# Side-chain swaps in a minibinder against a Spirosoma DjlA-domain protein

The target was the co-chaperone DjlA N-terminal domain-containing protein from Spirosoma.

Target sequence: MAVQDLYMGLGALAYAVAKADGQLHSAESRAIRELLEAEPFGDVARCAFTLKEFHNDSPEEAYQFALRYFEANKRFLDRQRKFHFLRIAHTIADSHNDISDCERALLDRLKADLETL

Starting binder: GMSVEEIVNKDVNEKIEELYSFLFNEYSKEIKEKAKSEFFKRLSELIEVALEMRDSKDPEEKKKYYEEFLKKYDEFMKFIKKNKKKKGEENQ

Folding the sequences together gives this model.
Amino acid sequence: MAVQDLYMGLGALAYAVAKADGQLHSAESRAIRELLEAEPFGDVARCAFTLKEFHNDSPEEAYQFALRYFEANKRFLDRQRKFHFLRIAHTIADSHNDISDCERALLDRLKADLETL
Amino acid sequence: GMSVEEIVNKDVNEKIEELYSFLFNEYSKEIKEKAKSEFFKRLSELIEVALEMRDSKDPEEKKKYYEEFLKKYDEFMKFIKKNKKKKGEENQ
């Protein structure tokens, strides 16, 4: 529909990565919301993230939500934006010191899924 | 039976689900473009209060967050009403 809908996807993706290990603390959530706010349409991404946090979605549910938005709006999801979203996901994963096995698997999957869009 | 806490949580959940439905079904058609950033900001803040309420273990703090939630919810509903686009006019 519109380029801002990609950022609904980005917010859900950020949540999926942050929640990959099963727990998301308030300080982490605040840092991620600030990271997302710096993006174009960051208010959209932040809102999507907080909605997923409120509903306590599983990482898989949030990931599938993100993919649906990316797919529906793929004409706006060029190679540069795909790479940028992947970098944001990596940044979130790194905020917990070391990237966990769960986070790494999700990041590898994201790279593959974005390449097929 | 439902405790007071359960009733409050249900009320907050229902209000947020209404707004979520509005976001997905009506928002892009209904809200003025210049108000869209403020819409998302207000929605995020409202949800954040709801999260604080849910995470609070002290019943008095939960009550304070619920009161704050209801105030922000009322303000948000007024904001939505004020910033809706006019689709057509009633000819009266």

All structures and binding effects here were computed rather than measured, and may be mistaken.

## The contacts around target Cys47 and His55

Round 1 made the swap F40L in the binder's second helix, where Phe40 lay against target Asp43, Val44 and Cys47. The result was a large predicted loss, and the starting design remained the reference. The variant could not be placed reliably on the target, so its contacts were unknown. Leucine may have been too small to replace the flat aromatic ring.

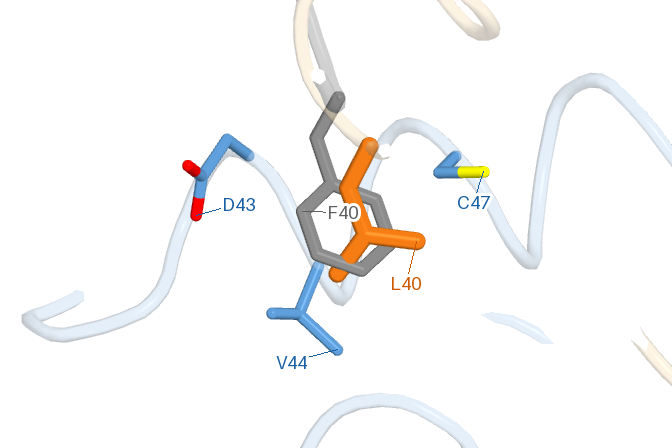
F40L beside target Asp43, Val44 and Cys47, with the old side chain in gray, the new one in orange and target residues in blue. Only one of the repeated predictions is pictured each time, with dashes for its possible hydrogen bonds; the text counts only contacts that most of the models share.

Round 2 tested Y20E in the first helix, where Tyr20 rested on target Leu51 and His55. This was predicted to improve binding greatly, and the variant became the reference. Glu20 kept both contacts and added a hydrogen bond to His55, while binder Glu17 lost its own bond to that histidine. Position 20 was probably the better place from which to offer His55 a carboxylate.

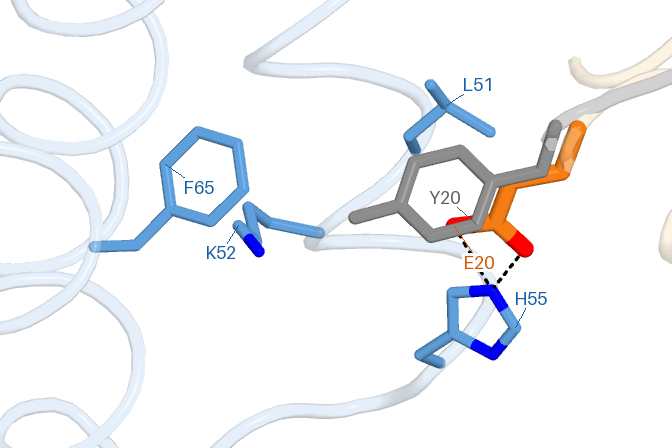
Y20E with target Leu51, Lys52, His55 and Phe65.

In round 3, L51I replaced a second-helix leucine that touched target Glu53 and Phe54. A predicted gain followed, and the swap was carried forward. Ile51 met the same residues, so the contacts did not explain the difference, although its branched shape may have fitted Phe54 more closely.

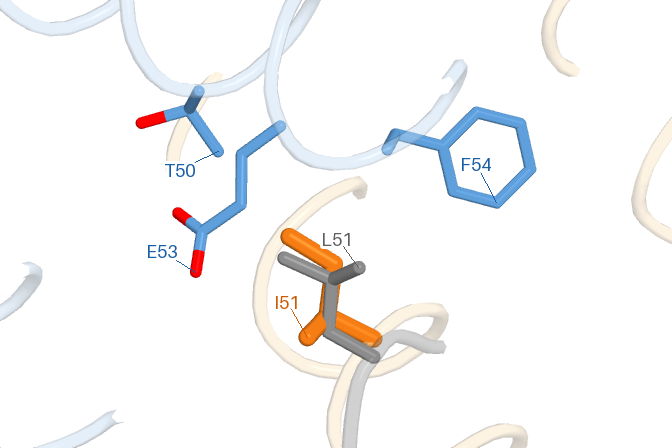
L51I with target Thr50, Glu53 and Phe54.

Round 4 introduced E20M, exchanging the glutamate that contacted target Leu51 and hydrogen-bonded to His55. The swap was predicted to impair binding severely and was dropped. Met20 touched only Leu51. Binder Glu17 regained its bond to His55, and binder Ser44 formed one to the backbone of target Cys47, but these evidently did not compensate. Nonpolar contact alone seemed insufficient at position 20.

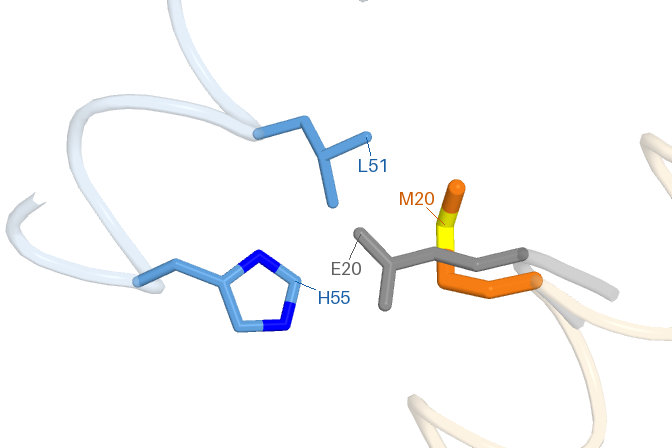
E20M with target Leu51 and His55.

## The patches near target Met8 and Cys47

Round 5 examined Y27R at a first-helix tyrosine that only grazed target Gln4. Predicted binding was essentially unchanged, and the reference stood. Arg27 found no lasting partner, binder Phe24 lost contact with target Phe65, and the bond from binder Ser44 to target Cys47 appeared. Position 27 probably lay too far out to matter much.

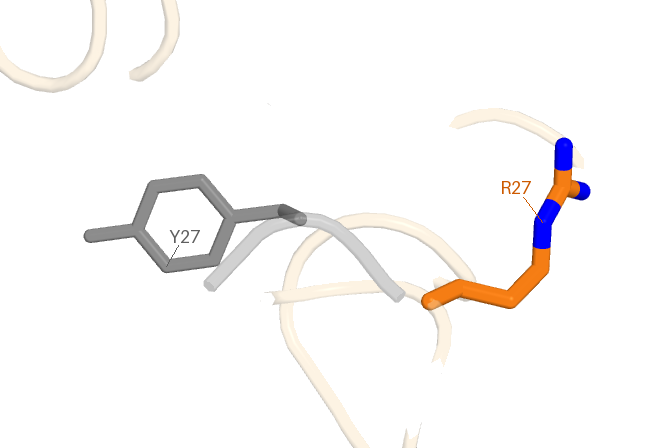
Y27R, with the old binder laid onto the new pose and no target residue near enough to be drawn.

Round 6 combined F40W+A50G in the second helix. Phe40 had covered target Asp43, Val44 and Cys47, and Ala50 had touched target Phe54. The pair gave a predicted loss and was not kept. Trp40 retained the ring's partners and also reached target Met8, but Gly50 made no stable contact, and binder Arg54 lost its bond to the backbone of target Glu53. Glycine removes a methyl group and tends to loosen helices, which could have contributed, but the bulkier ring could not be ruled out.

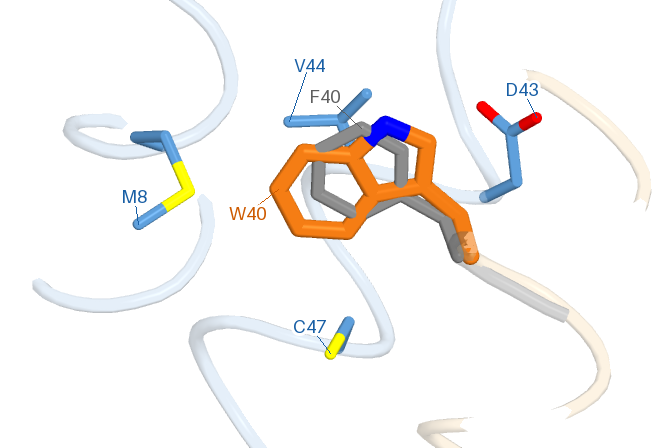
F40W with target Met8, Asp43, Val44 and Cys47.

Round 7 paired F40I+I47M, changing the same phenylalanine and a second-helix isoleucine that lay on target Thr50, Leu51 and Phe54. Together they were predicted to impair binding, leaving the reference in place. Ile40 missed Val44, and both Met47 and binder Val12 lost Phe54, although binder Phe24 gained target Leu51. Thinner coverage of these nonpolar surfaces was a plausible cause, with neither swap's share known.

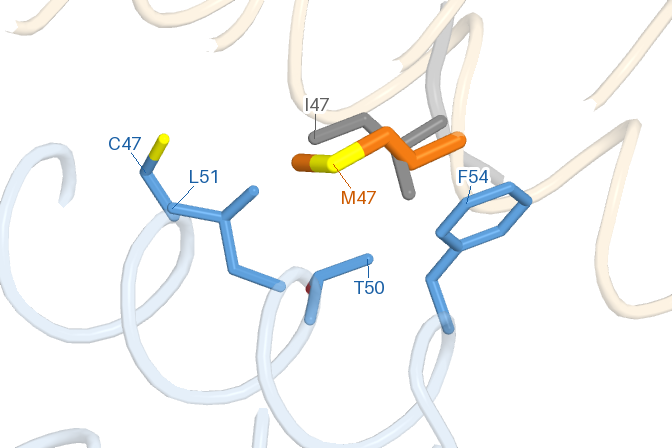
I47M with target Cys47, Thr50, Leu51 and Phe54.

In round 8, F24N removed a first-helix ring that contacted target Met8, Phe65 and Tyr69. Predicted binding stayed about level, and the swap was not adopted. Asn24 had no consistent target contact, while binder Ser44 again bonded to the backbone of target Cys47. Despite its apparently good packing, the ring seemed to contribute little on balance.

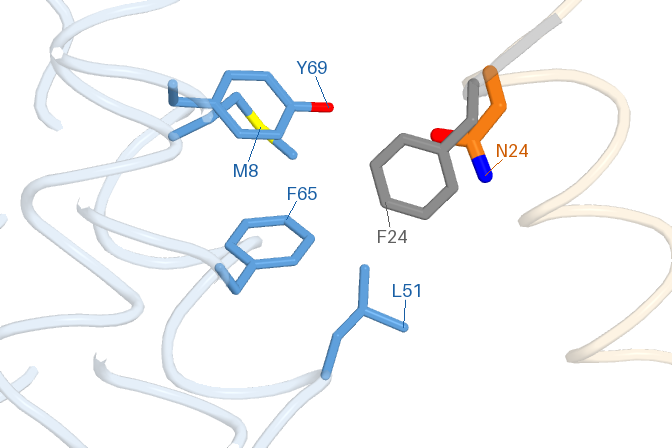
F24N with target Met8, Leu51, Phe65 and Tyr69.

Round 9 applied L43N to a second-helix leucine that touched target Cys47. This produced a predicted loss, so Leu43 stayed. Asn43 still reached Cys47, and the backbone bond from binder Ser44 appeared here too. A polar amide probably suited the largely nonpolar cysteine less well, and asparagine is also a poorer helix former than leucine.

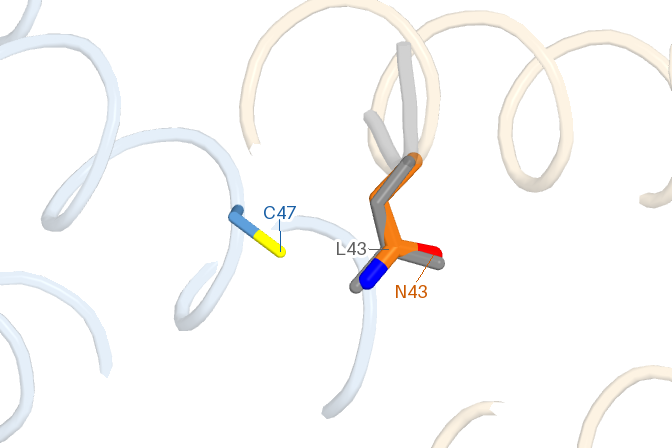
L43N with target Cys47.

Round 10 joined E20I+F40S. Glu20 had engaged target Leu51 and His55, and Phe40 had spanned target Asp43, Val44 and Cys47. The predicted loss was large, and the reference was retained. Ile20 kept only Leu51, Ser40 kept only Asp43, and binder Val12 left target Phe54. New contacts from binder Glu17, Phe24 and Ser44, to target His55, Leu51 and Arg46 respectively, did not offset this. Both positions had been sensitive to single swaps, so either could have been responsible.

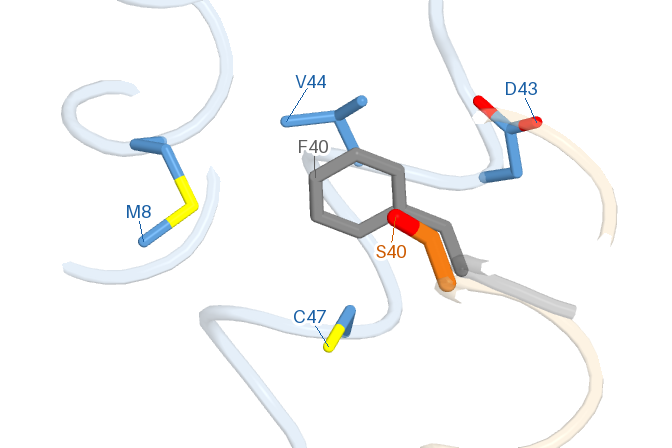
F40S with target Met8, Asp43, Val44 and Cys47.

Round 11 tested K36P+F40L in the second helix. Lys36 had no regular target partner, whereas Phe40 sat on target Asp43, Val44 and Cys47. The combination was predicted to impair binding strongly and was discarded. Pro36 made no lasting contact, Leu40 missed Asp43, and binder Val12 and Phe24 lost target Phe54 and Phe65, respectively. Proline may have disturbed the helix, but F40L alone had already caused a large predicted loss in the starting design.

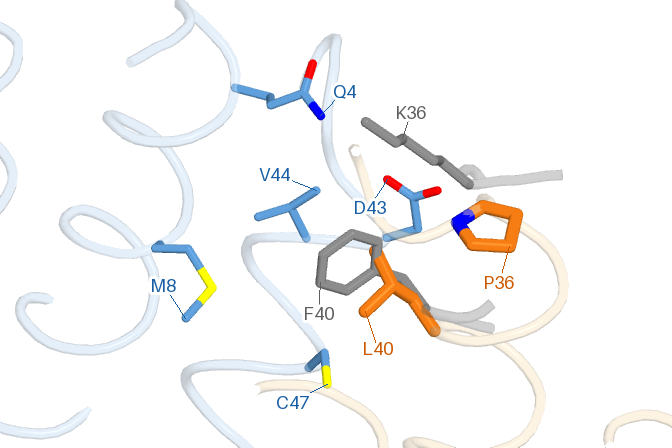
K36P+F40L with target Gln4, Met8, Asp43, Val44 and Cys47.

## The surface around target Phe54 and Arg46

Round 12 made I16P+E48K. Ile16, in the first helix, had rested on target Phe54, and Glu48, in the second, had formed salt bridges with target Arg33 and Arg46. A large predicted loss left the reference unchanged. No dependable binding arrangement emerged. Proline could have broken the first helix, and lysine would have brought positive charge toward the arginines, but these effects could not be separated.

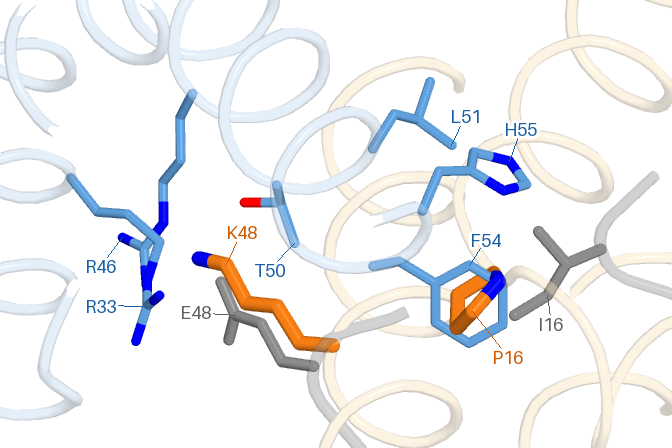
I16P+E48K, laid onto the earlier design's pose, with target Arg33, Arg46, Thr50, Leu51, Phe54 and His55.

Round 13 combined V12I+I47V. First-helix Val12 had touched target Phe54, and second-helix Ile47 had touched target Thr50, Leu51 and Phe54. The pair was predicted to improve binding and became the reference. Both new residues kept those partners, and binder Ser44 bonded to the backbone of target Cys47. That bond had also appeared in variants with no predicted gain, so it was an unconvincing explanation by itself. Shifting bulk from one helix to the other may have improved the fit around Phe54, though neither swap was tested alone.

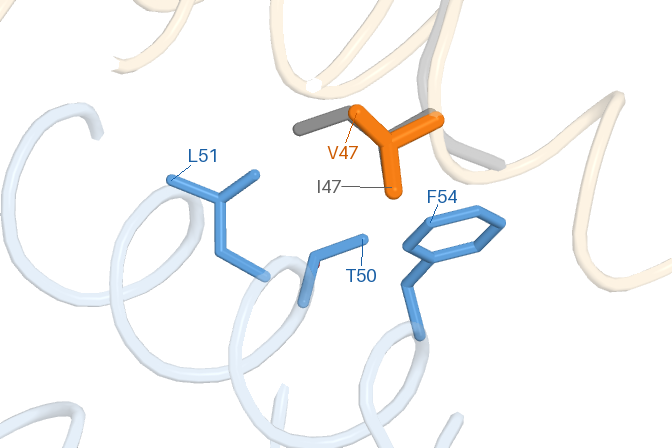
I47V with target Thr50, Leu51 and Phe54.

In round 14, S44T altered the second-helix serine that hydrogen-bonded to the backbone of target Cys47. There was no appreciable change in predicted binding, and Ser44 was kept. Thr44 lacked the bond but lay against target Arg46, Cys47 and Thr50. Packing by its extra methyl group may have balanced the lost polar contact.

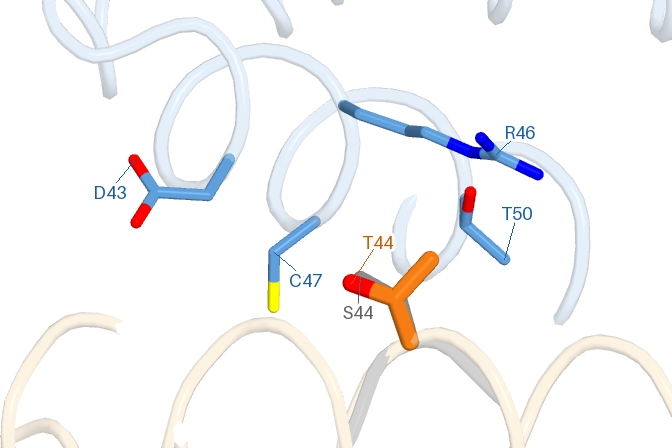
S44T with target Asp43, Arg46, Cys47 and Thr50.

Round 15 tried D55E at a second-helix aspartate that only brushed target Ser26. The predicted effect was neutral, and the reference held. Glu55 hydrogen-bonded to Ser26, and binder Arg54 settled against target Phe54. However, the longer side chain also brought its negative charge near target Glu53, and repulsion may have cancelled any benefit.

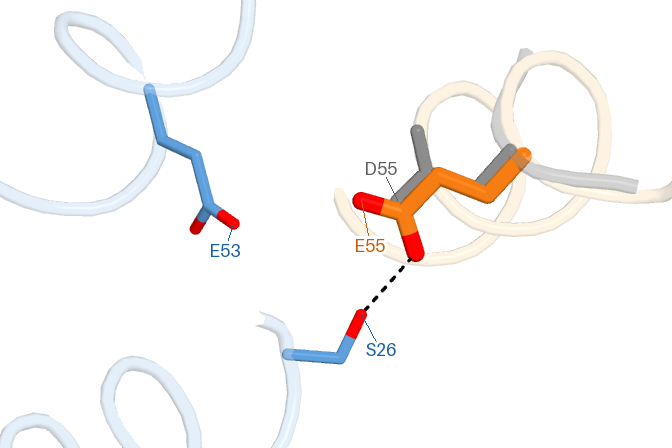
D55E with target Ser26 and Glu53.

Round 16 paired I16V+S44T. Binder Ile16 had contacted target Phe54, and binder Ser44 had bonded to the backbone of target Cys47. Predicted binding remained much the same, and neither swap was carried forward. Val16 still reached Phe54, while Thr44 traded the bond for contact with target Arg46 and Thr50. Since S44T alone had been neutral, position 16 appeared to tolerate the shorter side chain.

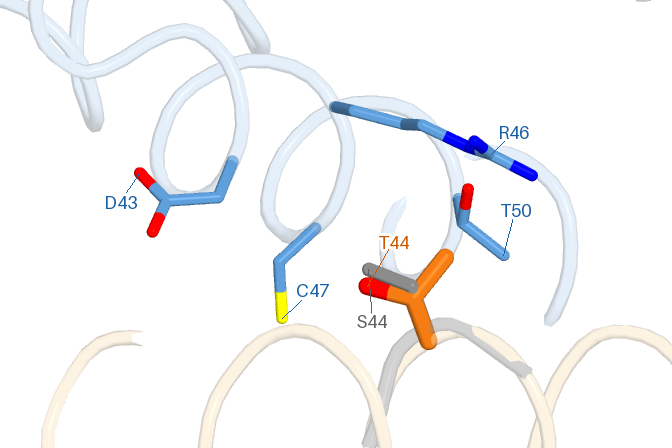
S44T, in the variant also carrying I16V, with target Asp43, Arg46, Cys47 and Thr50.

## The interface as a whole

The best design was the reference from round 13, carrying V12I+Y20E+I47V+L51I. It showed a large predicted gain over the start, and its interface was modelled with confidence.

Final binder: GMSVEEIVNKDINEKIEELESFLFNEYSKEIKEKAKSEFFKRLSELVEVAIEMRDSKDPEEKKKYYEEFLKKYDEFMKFIKKNKKKKGEENQ

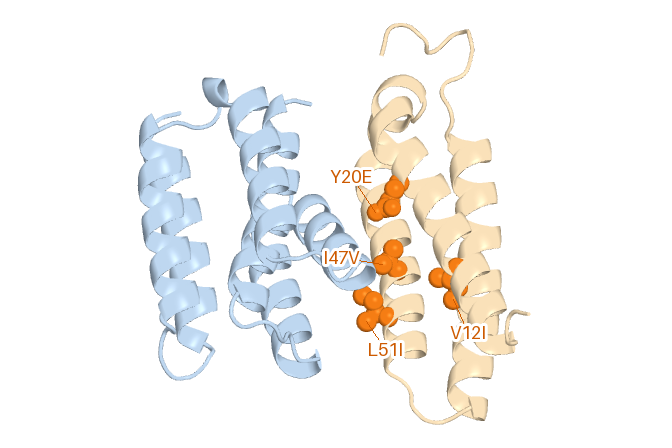
The final complex, with the target in pale blue, the binder in pale orange and side chains that differ from the start as orange spheres.

The predictions favored glutamate at binder position 20, hydrogen-bonded to target His55, and phenylalanine at 40, covering target Asp43, Val44 and Cys47, with leucine beside it at 43. Around target Phe54 they favored compact nonpolar side chains on the binder: Ile12 together with Val47, isoleucine or valine at 16, Ala50 and Ile51. Binder Glu48 complemented target Arg33 and Arg46, and binder Ser37 and Arg54 hydrogen-bonded to target Asp43 and the Glu53–Phe54 backbone, respectively, although none of these three was tested alone. Binder positions 24, 27, 44 and 55 tolerated the swaps tried.

The predictions argued against tyrosine or methionine at binder position 20, leucine at 40 and asparagine at 43. With less certainty, because the swaps came in pairs, they also disfavored other replacements at 40, isoleucine at 20, methionine at 47, a positive charge at 48, and proline or glycine in the binding helices.